The target is ferrous iron uptake system protein A from Flavobacteriales, possibly a single domain of it: MTLTVNKMKRGEKYLIKEVNTEMLPIKLLELGCLPGNEIKLVEIAPLGDPFYLIINDIHLAIRKEMGQYIEIEPCKSTTNE

The starting antibody Fv, with heavy (HC) and light (LC) chains each numbered sequentially, is: VH: QVQLQQSGAELVRPGTSVKISCKASGYTFTNHFMGWVKQRPGHGLEWIGDIYNLLGYTNYNEKFKGKATLTADTSSSTAYMQLSSLTSEDSAVYFCATSVDSDLYWGQGTTLTVSS VL: DIQMTQSSSSFSVSLGDRTTITCKASEDVDGDLAWFQQKPGNAPRLLISGASKLQTGVPSRFSGSGSGKDYTLSITSLQTEDVATYYCQQSKSTPTTFGGGTKLEIK

Here is the predicted structure of the unmutated complex.
């Protein structure tokens, strides 16, 4: 079961798990679209594409065409002491 | 009480430009996209583009690049679409739309007639 | 661009009857499919998102189904206020595109 950017919930934070470096523009990789970085969906355009994201404080608009190549996982909810 | 109020109908000549406004109220304008849609009889609905109001990020349908220019004025909570080099094919009803809390809201539409 | 085809441009239905409106995509849209209702002089109204998710305030007589390239809007127990043109819309791929519309009339 692969969870990608295209299936994020608005306002929730995720971690980037894996990216398809062959399919993504190098500029996205350079801006921090890489495994381990935090990603948040801020808003979706009125007709469902594109997505407005924040990746490690960098503001991006990304189309679903690219979002499918960014695998994510929910941020861990752990009780830490 | 989200409302989008568009500017009034326009009758213009070919080769000119027009700027259609969409004034938003009832929500935080800056944190949302504004989308624009064209509707002509016989052609249905066409997506023109979107703008993220706070940052001015635009995403255009390739078909409308060079025809439409989207801007937003955060101080007046108003989005604009300028259409340039008008032809009769630009005669249509134009709508603005926004999504707020997963609900979709539309302006009332602006009728543009391009006539010689 | 993904082309959205609504094979019927119009048809007439009796009050209280069940009707269906179909929409075919030129490519798999993976359920990223919406249905809109539009009455003359008004903006479109979103009825269904994600192929089957009924929007707030939309009567339960409306439902959506389908997958892949083939999608259906169903209206049970047709009411007079359901007279409108219905559009499908895909948001899988840029540019987002609409079907040509299906005008629903009462016999």
């Amino acid at each position: 079961m692969t969870l990608t950017v295209n299936k994020m919930k608005r306002g929730e934070k995720y971690l980037i798990k894996e990216v398809n470096t062959e399919m993504l523009p190098i500029k996205l990789l350079e801006l921090g679209c890489l495994p381990g970085n935090e990603i948040k969906l801020v808003e979706i355009a009125p007709l469902g594409d594109p997505f407005y994201l924040i990746i490690n404080d960098i503001h991006l608009a990304i189309r679903k065409e690219m979002g499918q190549y960014i695998e994510i996982e929910p941020c861990k909810s752990t009780t830490n002491e | 009480q989200v409302q989008l109020q568009q500017s009034g109908a326009e009758l213009v000549r070919p080769g000119t430009s027009v700027k259609i406004s969409c004034k938003a109220s009832g929500y935080t304008f800056t944190n949302h996209f504004m989308g624009w849609v064209k509707q002509r009889p016989g052609h249905g609905l066409e997506w023109i583009g979107d703008i993220y109001n706070l940052l001015g990020y635009t995403n255009y349908n390739e078909k409308f690049k060079g025809k439409a220019t989207l801007t937003a004025d955060t101080s007046s909570s108003t989005a604009y679409m300028q259409l340039s080099s008008l032809t009769s094919e630009d005669s249509a009803v134009y709508f603005c739309a926004t999504s707020v809390d997963s609900d979709l809201y539309w302006g009332q539409g602006t009728t543009l007639t391009v006539s010689s | 661009d993904i082309q959205m085809t609504q094979s019927s441009s119009s048809f007439s239905v009796s009050l209280g009857d069940r009707t269906t409106i179909t929409c075919k995509a030129s490519e798999d849209v993976d359920g990223d499919l919406a249905w809109f209702q539009q009455k003359p002089g008004n903006a479109p109204r979103l009825l269904i998102s994600g192929a089957s998710k009924l929007q707030t305030g939309v009567p339960s007589r409306f439902s959506g189904s389908g997958s892949g390239k083939d999608y259906t809007l169903s209206i049970t127990s047709l009411q007079t206020e359901d007279v409108a043109t219905y559009y499908c819309q895909q948001s899988k791929s840029t540019p987002t595109t609409f079907g040509g519309g299906t005008k629903l009339e009462i016999k």

All structures and binding outcomes here are computed predictions, and none has been measured.

## Round 1: HC M34I, S99R and L104I

M34, in CDR-H1, has no steady target contact. In CDR-H3, S99 grazes target E43, I44 and P46, and L104 rests against P46. The variant's predicted grip on the target tightens, and it becomes the incumbent.

R99 lies against target I44 and P46 and hydrogen-bonds to the backbone of A45 and P46, while both new isoleucines only brush P46. HC A97 also meets P46, and HC D101 forms a salt bridge with target R10, replacing a hydrogen bond from HC S102. Arginine's reach to the loop backbone plausibly helps, although no edit is isolated.

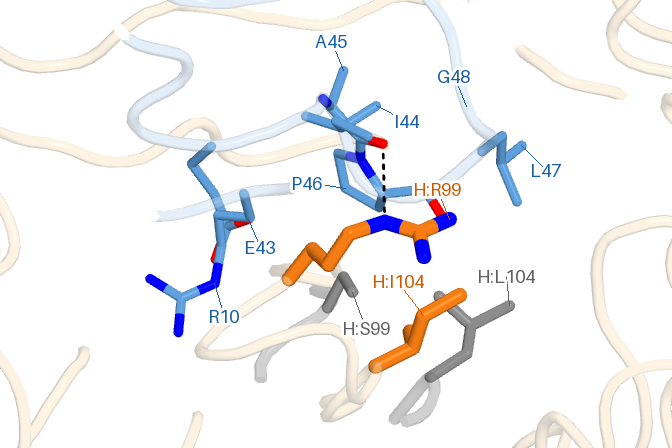
HC S99R and L104I near target R10 and E43 to G48, with old side chains gray, new ones orange and target residues blue. Each close-up shows one of several predicted models, with close polar atoms joined by dashes; the text goes by what most predictions agree on, which may be fewer bonds.

## Round 2: HC R99F and S102G

R99 holds the backbone of target A45 and P46, whereas S102 now has no steady contact. Applied to the incumbent, these edits are predicted to be detrimental to binding.

The pose shifts. F99 meets target E43, A45, P46 and Y52, but HC F33 loses I44 and A45. A phenyl ring cannot donate hydrogen bonds, which may explain the slippage.

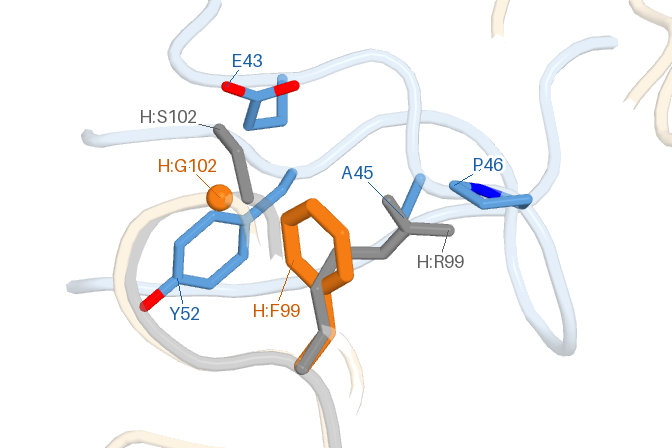
HC R99F and S102G near target E43, A45, P46 and Y52, with the old binder laid onto the new pose.

## Round 3: HC F33V, D50Y and D101S

F33 covers target I44, A45, P50 and Y52. D50, in CDR-H2, sits against A45, and D101 pairs with R10. The modelled interaction loses much of its strength against the incumbent.

No reliable pose emerges. Valine may be too small for the hydrophobic patch and tyrosine too large beside A45, but the effects cannot be separated.

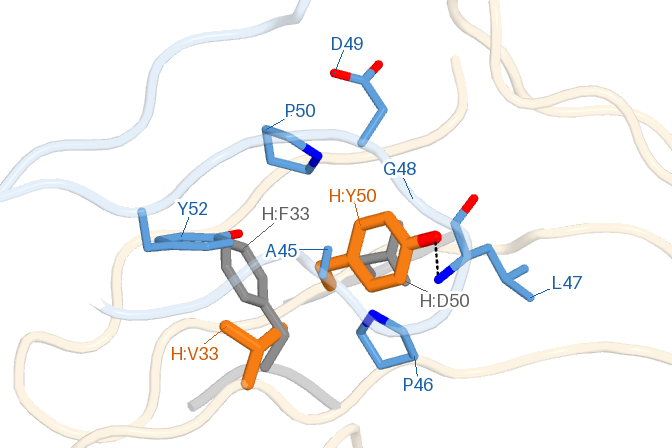
HC D50Y and F33V near target A45 to P50 and Y52.

## Round 4: HC I34T and G35R

Both CDR-H1 residues lightly touch target P46. With these edits, predicted binding weakens sharply.

The complex cannot be modelled with confidence. Arginine probably finds no room where glycine sat, and threonine may support the antibody's core less well than isoleucine.

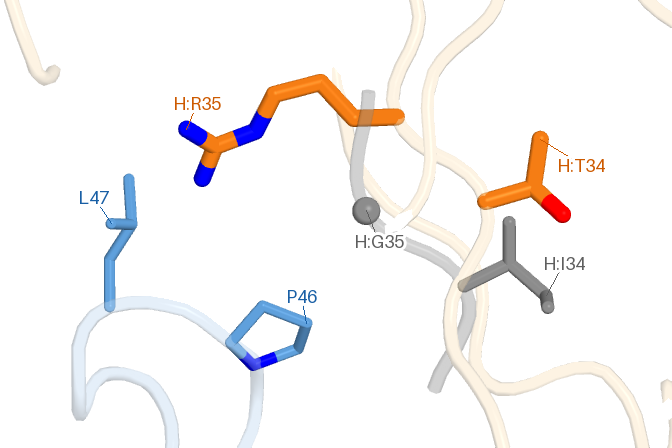
HC G35R and I34T near target P46 and L47.

## Round 5: HC H32Y, R99S and I104Q

H32 leans on target E43, R99 holds the A45–P46 backbone, and I104 skims P46. The variant's computed grip loosens.

Y32 keeps the E43 contact and Q104 hydrogen-bonds to the P46 backbone. However, S99 only grazes the target, and the salt bridge from HC D101 to R10 disappears. Serine seems too short to do arginine's work.

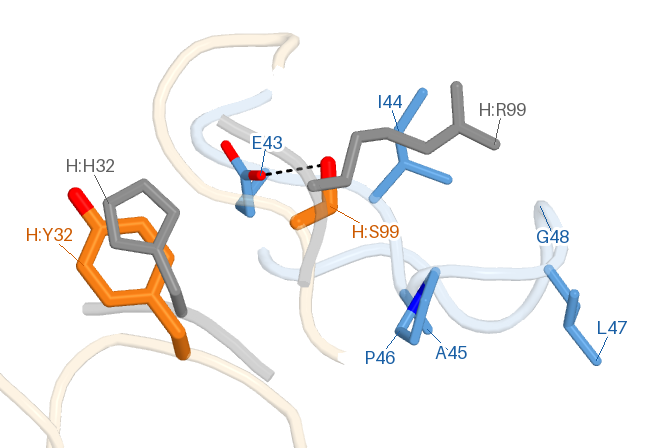
HC R99S and H32Y near target E43 to G48.

## Round 6: HC F33M, D50E and N59D

F33 spans the patch from target I44 to Y52, D50 contacts A45, and N59, in CDR-H2, hydrogen-bonds to R63. This combination is predicted to be detrimental to binding.

D59 makes a salt bridge with R63 and E50 reaches P50, but M33 loses I44 and HC A97 leaves P46. The new charge pair apparently fails to offset the poorer hydrophobic fit.

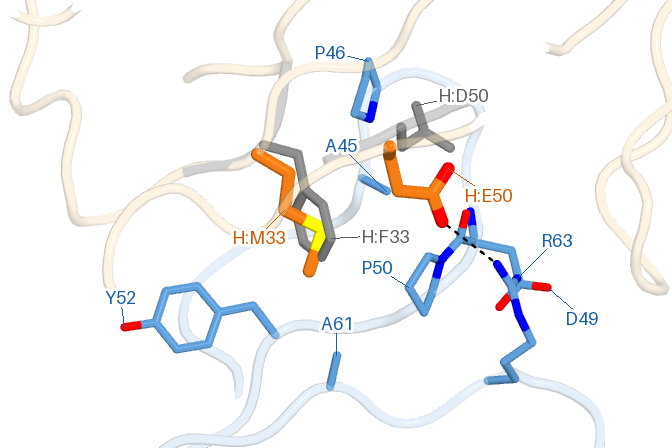
HC F33M and D50E near target A45, P46, P50, Y52 and R63.

## Round 7: HC F33L, S102I and I104T

F33 lies over target I44, A45, P50 and Y52, S102 has no stable partner, and I104 brushes P46. The predicted interaction is far weaker than the incumbent's.

Without a trustworthy pose, the cause is uncertain. The result fits a need for a broad ring at HC 33, though either CDR-H3 edit could contribute.

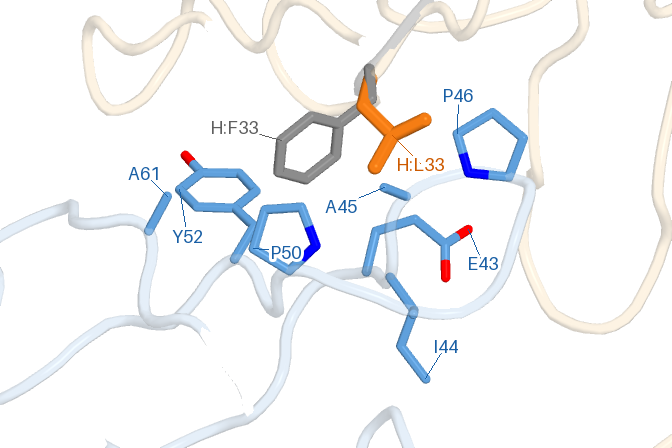
HC F33L near target I44, A45, P50 and Y52, with the variant laid onto the earlier design's pose.

## Round 8: HC I34L and V100S

I34 just reaches target P46, and V100, in CDR-H3, just reaches E43. With these edits, modelled binding weakens.

Neither replacement keeps a steady contact. Such faint contacts explain little, so the original β-branched side chains may matter by shaping their loops.

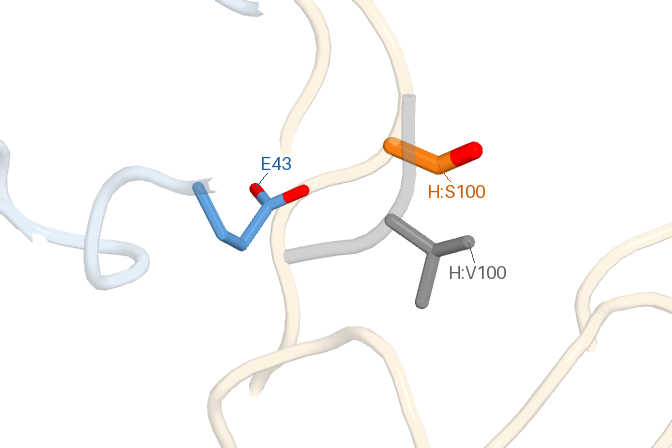
HC V100S near target E43.

## Round 9: HC D50N and I104T, LC S91T

HC D50 contacts target A45, and HC I104 grazes P46. LC S91, in CDR-L3, sits against G48 and hydrogen-bonds to K64 through both backbone and side chain. The predicted grip loosens greatly.

No dependable pose is found. Threonine's extra methyl could crowd target G48, but I104T is also shared with round 7 and remains suspect, as does D50N.

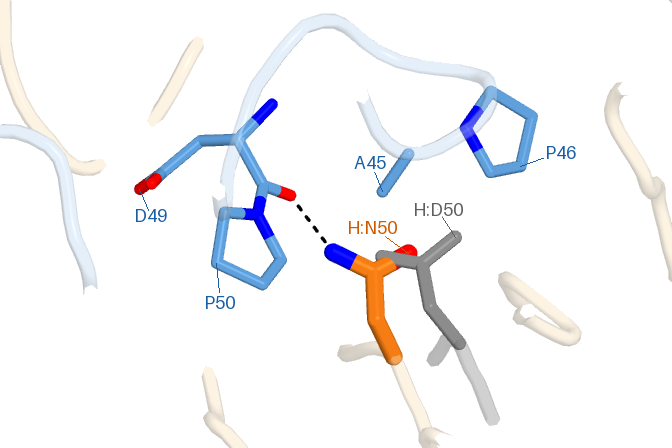
HC D50N near target A45, P46, D49 and P50.

## Round 10: HC T98I and V100I

In CDR-H3, T98 skims target P46 and V100 skims E43. Applied to this binder, the pair is predicted to hinder binding.

I98 still skims P46, while I100 has no steady contact. LC D30 gains a salt bridge with target K7, but HC H32 loses E43 and HC F33 loses I44. The added bulk may nudge neighbouring CDR-H1 out of place.

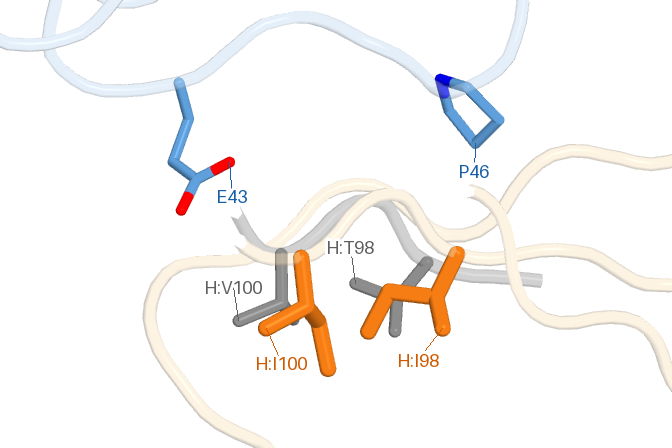
HC T98I and V100I near target E43 and P46.

## Round 11: HC N31H and D101E

N31, in CDR-H1, brushes target V42 and E43, and D101 forms the salt bridge with R10. The modelled interaction keeps about the strength of the incumbent, which stays in place.

H31 makes the same light contacts, while E101 only grazes R10 and E43. The salt bridge therefore looks dispensable here, perhaps because water competes for exposed charges.

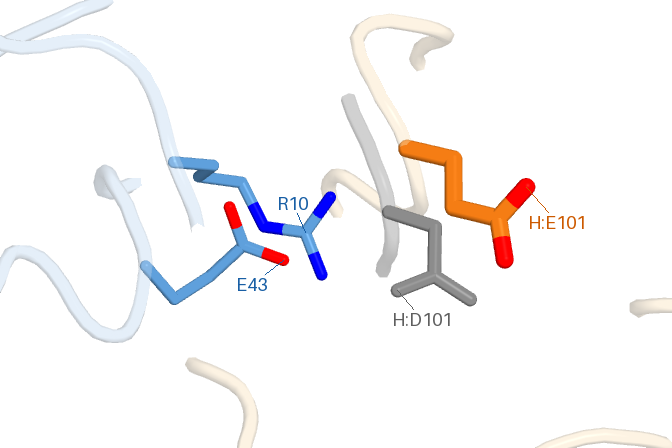
HC D101E near target R10 and E43.

## Round 12: HC L55D, LC K53N

In the incumbent, HC L55 of CDR-H2 makes only glancing contact with target H59. LC K53, in CDR-L2, has no steady contact. With these edits, predicted binding improves greatly, and the variant becomes the incumbent.

D55 rests against target Y52 and hydrogen-bonds to it, while N53 stays clear of the target. A carboxylate suits the tyrosine hydroxyl, making L55D the more visible explanation. An indirect effect of K53N, which removes a positive charge, cannot be excluded.

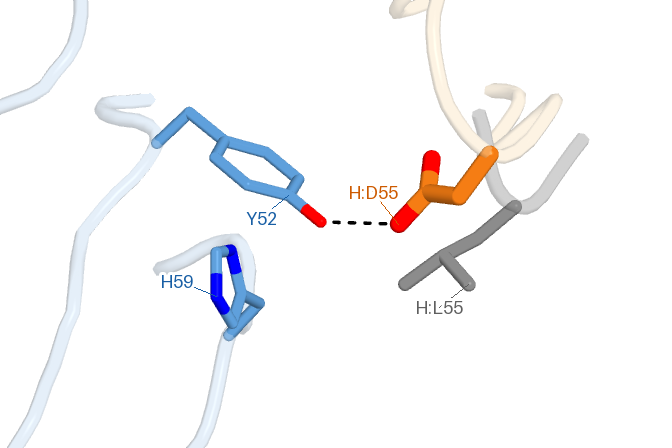
HC L55D near target Y52 and H59.

## Round 13: HC Y52K, LC S93Q

HC Y52, in CDR-H2, contacts target V42 and target Y52. LC S93, in CDR-L3, grazes E65. The computed grip neither tightens nor loosens appreciably, and the incumbent stands.

K52 keeps only target Y52, and Q93 has no steady partner. HC D55 loses its hold on that tyrosine, and HC H32 loses a hydrogen bond to E43. New contacts from HC F33 to target F51 and A61, and from HC L54 to H59, may compensate. The D55 hydrogen bond thus appears replaceable.

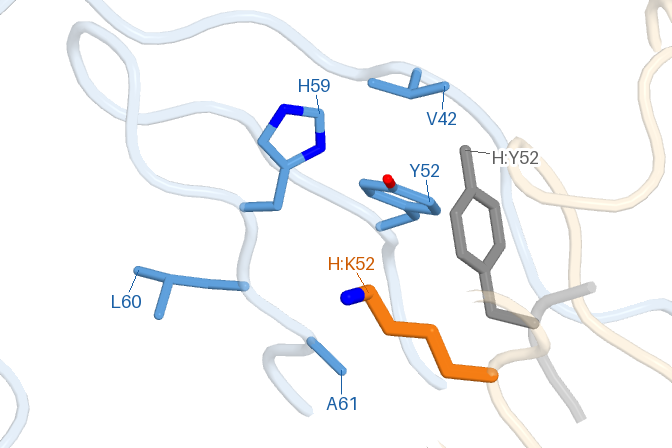
HC Y52K near target V42, Y52, H59 and A61.

## Round 14: HC Y52E and D101T, LC Q89R

HC Y52 meets target V42 and Y52, and HC D101 pairs with R10. LC Q89, in CDR-L3, lies against L47 and hydrogen-bonds to its backbone. These edits are predicted to be strongly detrimental to binding.

E52 hardly reaches target Y52, T101 touches R10 without a charge pair, and R89 keeps the L47 contacts. HC H32 and D55 lose the same interactions as in round 13, so those losses alone cannot explain the drop. Burying a charge beside target L47, or placing another acid near HC D55, may be costly.

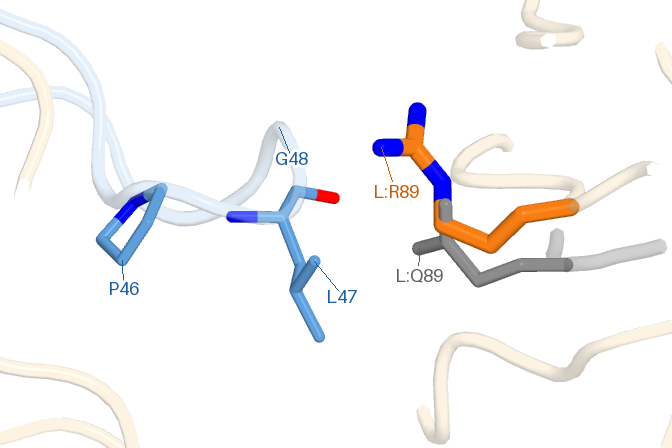
LC Q89R near target P46, L47 and G48.

## Round 15: HC R99L and D101Y

R99 bonds to the backbone of target A45 and P46, and D101 to R10. The predicted interaction falls far below the incumbent's strength.

The binder adopts a different pose, with L99 against target E43, P46, P50 and Y52, and Y101 against H59. As in round 2, a nonpolar residue at HC 99 accompanies movement, suggesting that arginine's hydrogen bonds help position the binder.

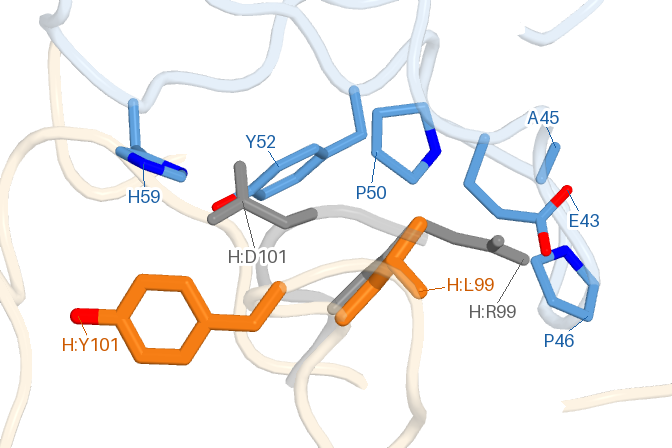
HC R99L and D101Y near target E43, P46, P50, Y52 and H59, with the old binder laid onto the new pose.

## Round 16: HC Y52L and T98Y, LC S93R

HC Y52 rests on target V42 and Y52, HC T98 brushes P46, and LC S93 brushes E65. With these edits, computed binding weakens.

L52 keeps only target Y52, Y98 still just brushes P46, and R93 forms no salt bridge with E65. The losses at HC H32 and D55 again match the neutral round 13, leaving the decline unexplained. Bulk at HC 98, also added in round 10, is one candidate.

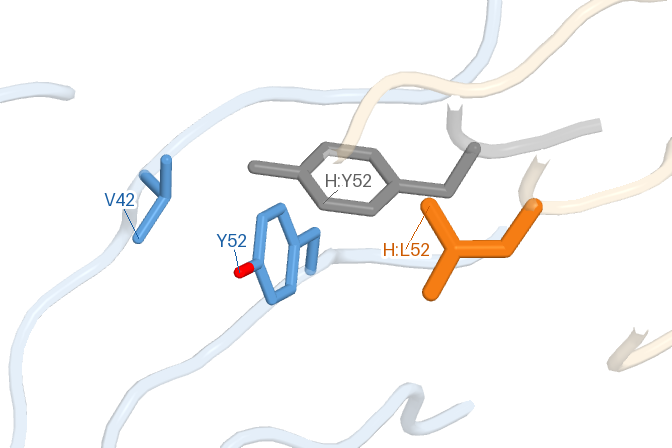
HC Y52L near target V42 and Y52.

## Round 17: HC F33Y, I34M and N59D

F33 now covers target I44, A45, P46, P50 and Y52. I34 grazes P46, and N59 hydrogen-bonds to R63. The variant's modelled grip loosens.

Y33 and M34 both lose P46, while D59 forms a salt bridge with R63. As in round 6, that pairing does not rescue the variant. The added hydroxyl may fit poorly on this largely nonpolar patch.

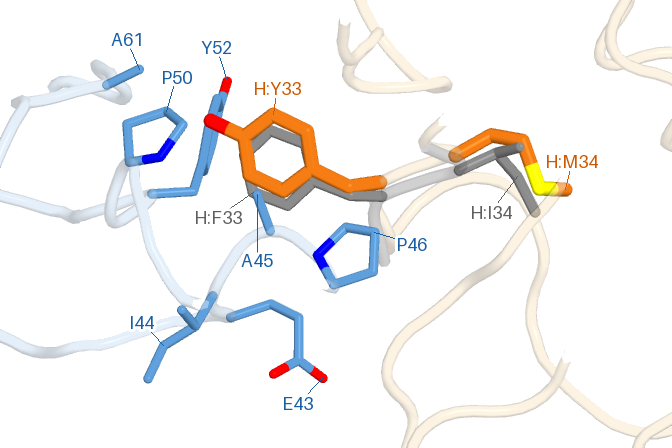
HC F33Y and I34M near target I44, A45, P46, P50 and Y52.

## Round 18: HC G35S and D101F, LC D32Y

HC G35 skims target P46. HC D101 forms a salt bridge with R10, and LC D32, in CDR-L1, forms one with K64. This set is predicted to be detrimental to binding.

S35 presses on P46, while HC A97 loses P46 and HC F33 loses P50. F101 bonds to R10 through its backbone, and Y32 lies against K64. Crowding at P46 and the loss of both charge pairs are plausible causes.

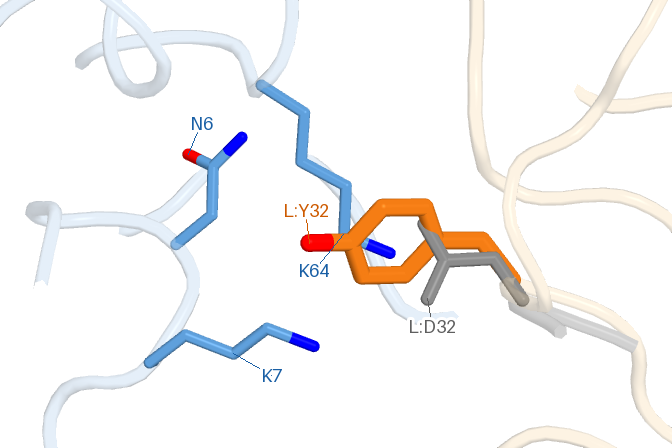
LC D32Y near target N6, K7 and K64.

## What the target asks of a binder

The best design comes from round 12 and carries HC M34I, L55D, S99R and L104I with LC K53N. It has a confidently modelled interface and is predicted to bind far better than the starting Fv.

Its sequence is: VH: QVQLQQSGAELVRPGTSVKISCKASGYTFTNHFIGWVKQRPGHGLEWIGDIYNLDGYTNYNEKFKGKATLTADTSSSTAYMQLSSLTSEDSAVYFCATRVDSDIYWGQGTTLTVSS VL: DIQMTQSSSSFSVSLGDRTTITCKASEDVDGDLAWFQQKPGNAPRLLISGASNLQTGVPSRFSGSGSGKDYTLSITSLQTEDVATYYCQQSKSTPTTFGGGTKLEIK

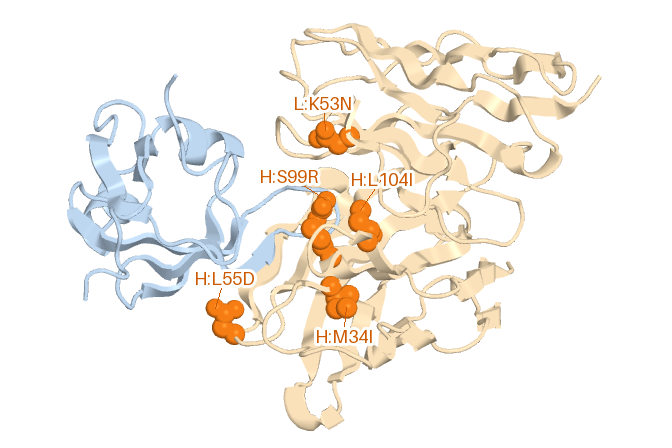
The final complex, with the target pale blue, the binder pale orange and side chains that differ from the start as orange spheres.

The predictions favor a close fit around the target's A45–P50 loop. They support phenylalanine at HC 33 over the nonpolar patch and arginine at HC 99 to reach the loop backbone. Beside target A45 and P46, they favor keeping HC D50, I34, G35 and I104. Target L47 is enclosed by HC W47 and LC Q89, T96 and F98, all uncharged.

Around this centre, the favored partners are polar: HC D55 for target Y52, HC N59 for R63, and LC D32 and S91 for K64. The pairing of HC D101 with target R10 seems less essential, and HC 52 accepts lysine in one combination.

The predictions discourage replacing HC F33 or R99, enlarging HC G35 or T98, and trading close packing for an extra salt bridge. Because every round combines edits, these preferences are inferences, firmest where several variants agree.